Editing a minibinder against a Streptomycetaceae oxidoreductase

The target is a nitroreductase family deazaflavin-dependent oxidoreductase from Streptomycetaceae.

Target sequence: MSERLQRNQLVIDEFRSAGGVVGGDFAGTPLLLLTTTGARTGEQHTMPLLYLKDGERLVVFGANGGREHHPGWYHNLLADPSALVEIGKGSFKVTAAATEGEERARLWAQQLPLTPYFADFATRAGSRIIPVVVLTRSDV

Starting binder: HDYYYEDEEFFNDEYYSFEDIEEAYQRAIKRGFADQFYDKTIQLYRSGRITKRQLYYFLIHFGYEPPNLQ

All structures and outcomes here come from computation, not from experiment.

The first candidate is Y57V, and its predicted effect on binding is unfavorable. Binder Tyr57, in helix 3, lies against target loop residues Asp25 and Phe26, while the valine variant cannot be placed reliably. The starting design may depend on the broad surface of the ring.

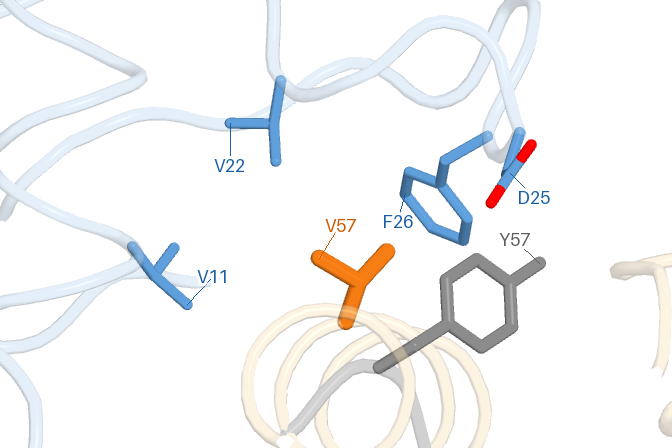
Y57V, with the old side chain in gray, the new one in orange, and target Val11, Val22, Asp25 and Phe26 in blue. Each close-up shows one of several predicted models, with close polar atoms joined by dashes; only those that persist from model to model count as bonds in the text.

In the H61F variant, the binder's modelled hold on the target is much stronger. Binder His61 touches target Tyr117 and hydrogen-bonds to it through both side chain and backbone. Phenylalanine keeps the backbone bond and reaches target Phe26, Thr29 and Leu50, a largely nonpolar patch that probably suits it better than a polar imidazole. Nearby, binder Tyr56 picks up target Leu10, and binder Tyr57 picks up target Val11 and Val22. This candidate becomes the incumbent, the design on which further edits are made.

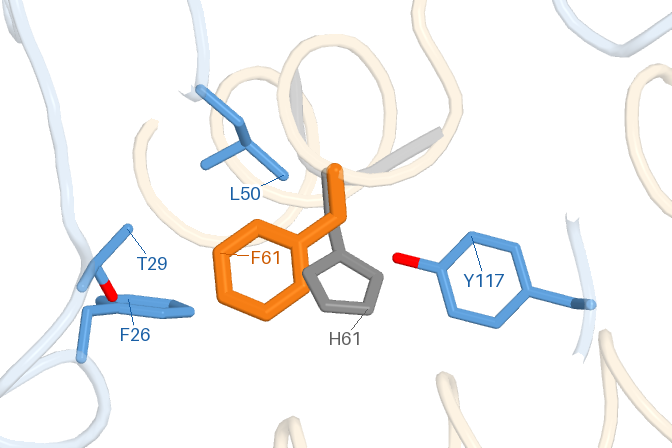
H61F among target Phe26, Thr29, Leu50 and Tyr117.

The Y56E variant looks, in prediction, like a worse binder than the incumbent. Like the tyrosine, binder Glu56 rests on target Asn8, Leu10 and Val11, and it adds hydrogen bonds to the backbone of the last two. These contacts do not explain the decline. The edit is set aside.

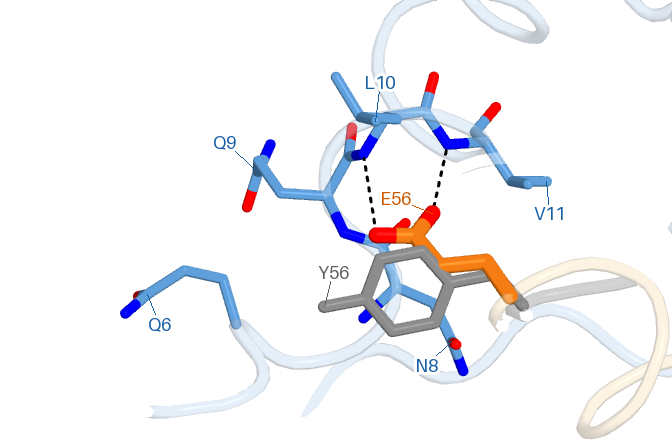
Y56E beside target Asn8, Gln9, Leu10 and Val11.

Together, I29L, Y56E and Q70D have a favorable computed effect on binding. Binder Leu29, in helix 1, covers target Asp120 and Phe121 as isoleucine does, and binder residue 70 only grazes target Glu3 either way. Binder Glu56 now bonds to the backbone of target Gln9, Leu10 and Val11, plausibly capping the start of that helix, where free amide groups welcome a carboxylate. Since Y56E alone is unfavorable, at least one companion edit seems to matter, but their shares are unknown. All three enter the incumbent.

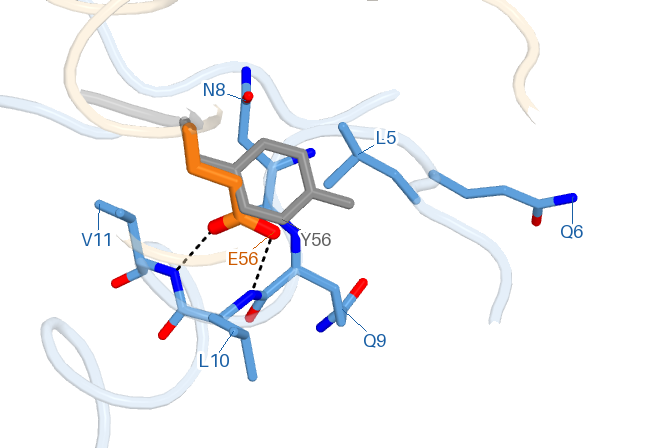
Y56E with target Leu5, Gln6, Asn8, Gln9, Leu10 and Val11.

With L69V, the predicted hold is much weaker. Neither side chain at this binder loop position makes lasting contact with the target. Binder Tyr57 loses a bond to the backbone of target Gly23, but other contacts appear, so the size of the drop is unexplained. The binder keeps Leu69.

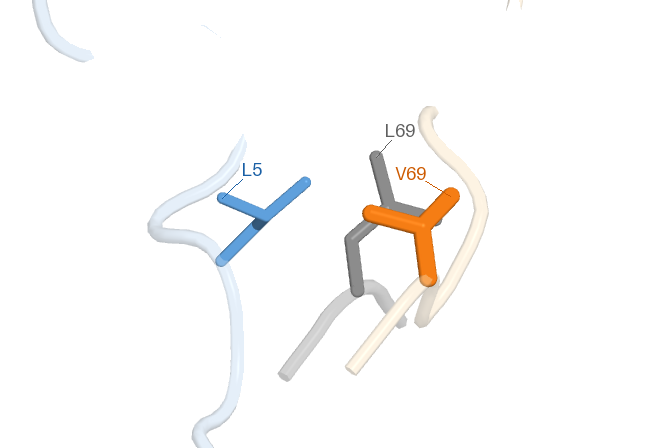
L69V near target Leu5.

The L29A variant models as a far worse binder than the incumbent. Where leucine covers target Asp120 and Phe121, alanine scarcely reaches Asp120. Two salt bridges also go, from binder Lys30 to target Asp120 and from binder Asp35 to target Arg67. Bulk here probably seats this part of the binder against the target helix, and the leucine stays.

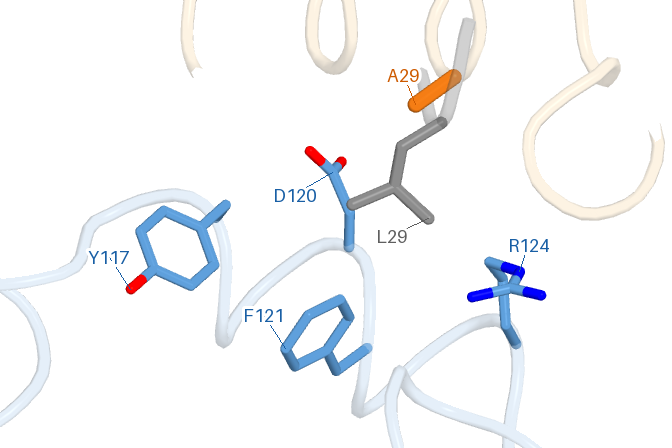
L29A facing target Tyr117, Asp120, Phe121 and Arg124.

For Y38R with Y64R, the predicted effect is strongly unfavorable. Both binder tyrosines lean on target Arg67, and Tyr64 also lies along target Asn64 and Gly65. The variant has no dependable bound arrangement. Repulsion between the new arginines and the target's is a reasonable guess, though neither edit is tested alone. Both are dropped.

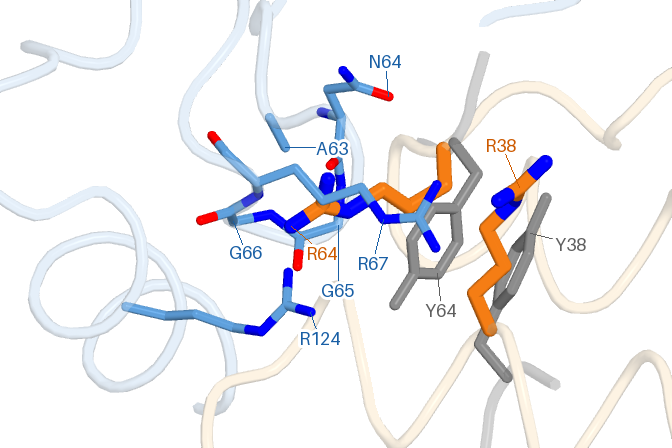
Y64R and Y38R, overlaid on the earlier pose, with target Asn64, Gly65, Arg67 and Arg124.

In the variant carrying K30A and L69V, the computed hold is much weaker. Alanine cannot form the salt bridge from binder Lys30 to target Asp120, and the binder's placement becomes uncertain. Because L69V is already very costly alone, this says little about the bridge's value. The incumbent stands.

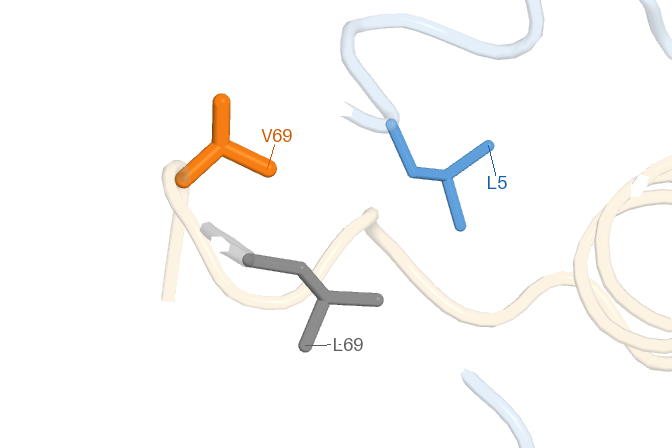
L69V, overlaid on the earlier pose, near target Leu5.

The candidate with Y45K, E56S and F61L is predicted to bind far worse than the incumbent. Binder Tyr45 has no regular target partner, but binder Glu56 bonds to the target backbone and binder Phe61 sits against target Phe26 and Tyr117. Serine's short reach and leucine's lack of a ring may both cost contact, though the new pose is too uncertain to tell. None is kept.

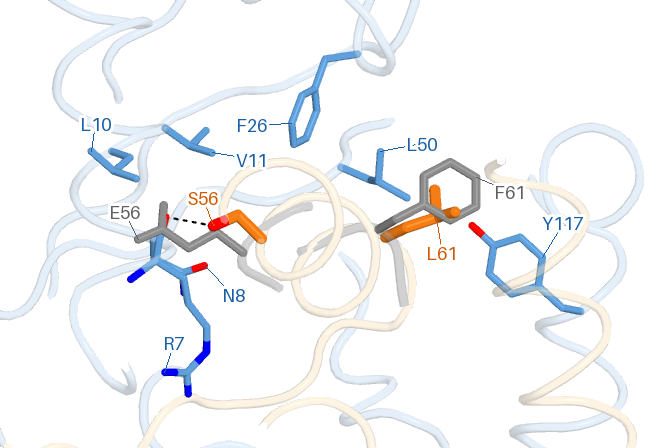
E56S and F61L with target Asn8, Leu10, Val11, Phe26, Leu50 and Tyr117.

The combination of L29D, E65K and D70N has a strongly unfavorable modelled effect. No trustworthy pose emerges. Aspartate would put a negative charge where binder Leu29 meets target Asp120 and Phe121. Binder Glu65, which bonds to target Asn64 and Gly72, has its charge reversed, while binder Asp70 has little contact to lose. The causes cannot be separated, and the incumbent remains.

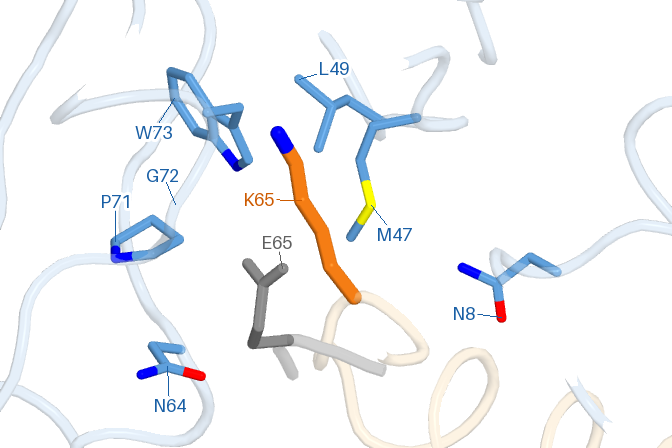
E65K, overlaid on the earlier pose, with target Asn64, Pro71, Gly72 and Trp73.

With Q26L and Y57V, the binder's predicted hold is stronger. Binder Leu26 meets target Tyr117 as glutamine does, perhaps offering the ring a better nonpolar partner. Binder Val57 retains only target Phe26, giving up Val11, Asp25 and the bond to Gly23, while binder Lys30 gains packing against target Asp120. Y57V alone is unfavorable in the starting design, so either Q26L compensates or the intervening edits make the tyrosine dispensable. Both edits join the incumbent.

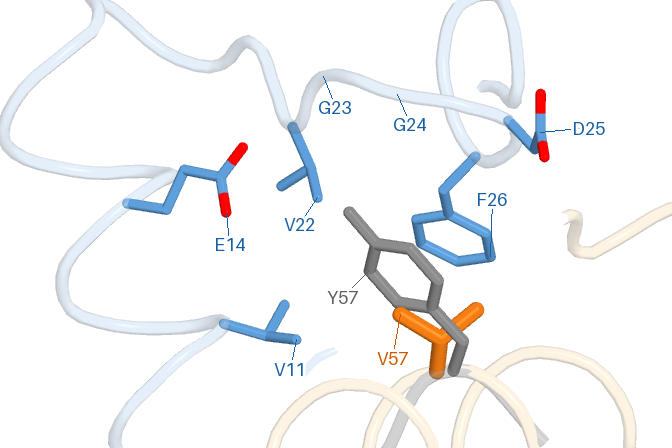
Y57V with target Val11, Gly23, Asp25 and Phe26.

The variant with E22K, E23K and P66I models as neither a better nor a worse binder than the incumbent. Binder positions 22 and 23 make no persistent target contact with either charge, which may explain their tolerance. Binder Ile66 keeps proline's contact with target Met47 but loses target Arg7. The edits are not adopted.

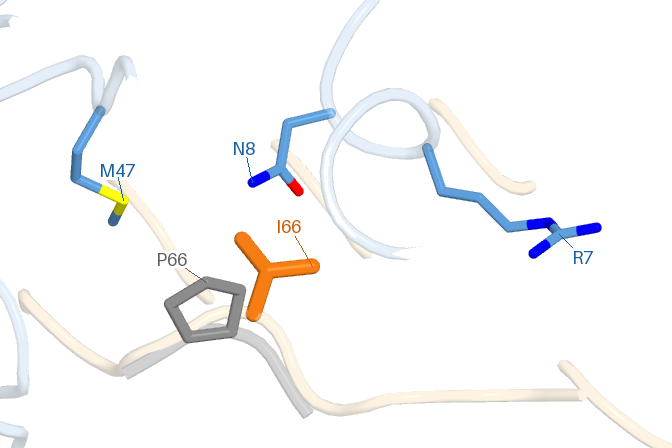
P66I beside target Arg7, Asn8 and Met47.

For L29K, I60V and F62T, the expected effect on binding is strongly unfavorable. In the incumbent, binder Ile60 nestles among target Asn8, Val11, Phe26 and Pro48, while binder Leu29 and Phe62 share target Phe121. The variant cannot be positioned with confidence. Adding a charge and shrinking two side chains probably erodes this nonpolar packing, and the candidate is discarded.

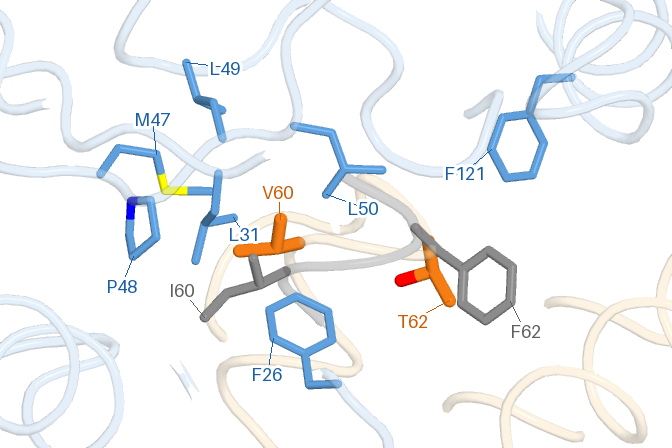
I60V and F62T, overlaid on the earlier pose, with target Phe26, Pro48, Leu50 and Phe121.

With E6Y, E14R and Q54L, the computed hold is essentially unchanged. None of these binder positions engages the target consistently, before or after, which fits their tolerance of very different side chains. Binder Arg53 gains a salt bridge to target Asp25 without evident benefit. The incumbent is retained.

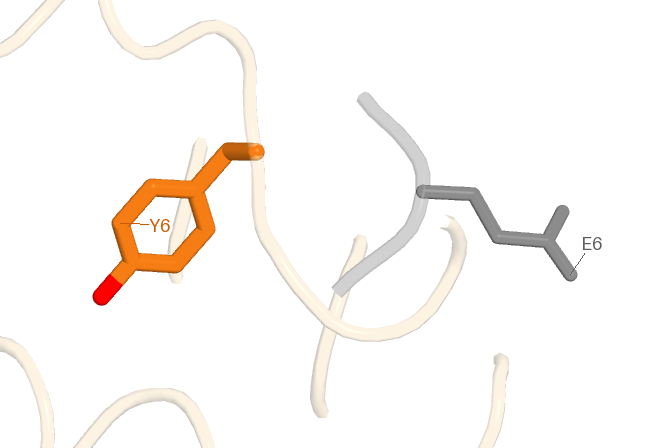
E6Y, with the old binder overlaid on the new pose and no target residue near enough to draw.

The candidate with L26N, A34M and D35A looks, in the model, like a far worse binder than the incumbent. Alanine cannot keep the salt bridges from binder Asp35 to target Arg67 and Arg124. Methionine may crowd target Arg124, which binder Ala34 already touches, and asparagine offers target Tyr117 less nonpolar surface. Without a reliable pose these remain inferences. Nothing carries forward.

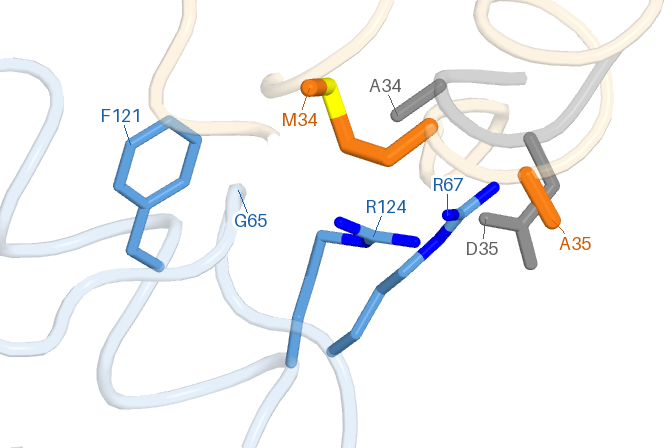
D35A and A34M, overlaid on the earlier pose, with target Gly65, Arg67, Phe121 and Arg124.

Pairing L55A with P66I has a strongly unfavorable predicted effect. Binder Pro66 rests on target Arg7 and Met47, whereas binder Leu55 has no stable target contact, and the variant's placement is doubtful. P66I is tolerated in another combination, so suspicion falls on L55A, which may loosen the binder's own core. Neither edit is kept.

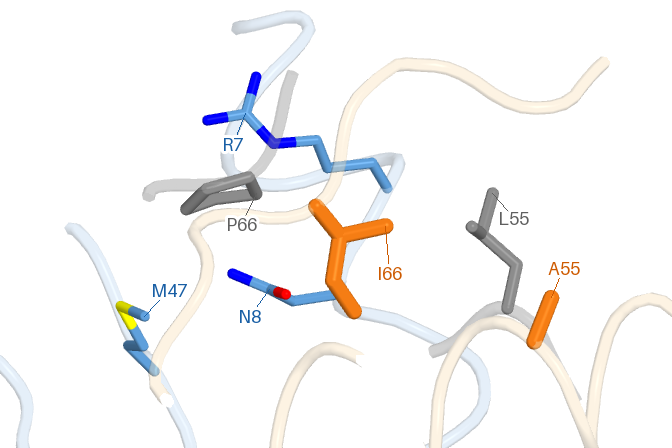
P66I and L55A with target Arg7, Asn8 and Met47.

The best design overall carries Q26L, I29L, Y56E, Y57V, H61F and Q70D. It is predicted to bind far better than the start, with a confidently modelled interface.

Final binder: HDYYYEDEEFFNDEYYSFEDIEEAYLRALKRGFADQFYDKTIQLYRSGRITKRQLEVFLIFFGYEPPNLD

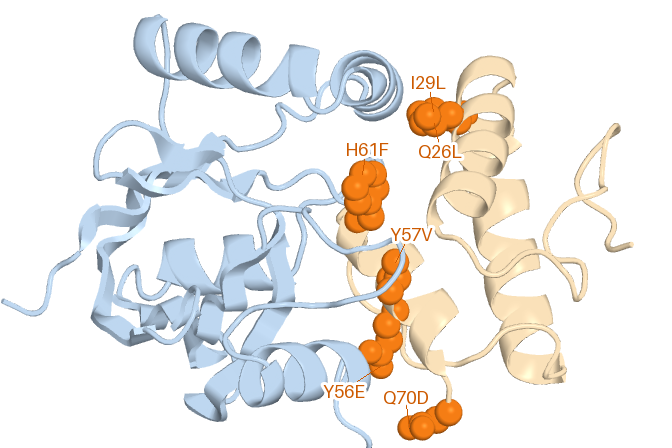
The final complex, with the target in pale blue, the binder in pale orange and side chains that differ from the start as orange spheres.

The predictions favor a nonpolar center on the binder. Phenylalanine at position 61, against target Phe26, Leu50 and Tyr117, is the one gain traced to a single edit, and binder Ile60 and Phe62 flank it. Binder position 29 needs a bulky aliphatic side chain against target Asp120 and Phe121, with binder Leu26 nearby on target Tyr117.

Around that center, the favored design has polar anchors. Binder Asp35 pairs with target Arg67 and Arg124, binder Lys30 with target Asp120, and binder Arg53 with target Glu14, while the backbone of binder residues 62, 63 and 65 bonds to the target loop at Asn64 and Gly65. Binder Glu56 and Val57 are favored only in combination with other edits. The predictions argue against alanine at binder position 29 and, less directly, against charge there or arginines near target Arg67. They also favor keeping binder Leu69, and probably Leu55, even though neither steadily touches the target.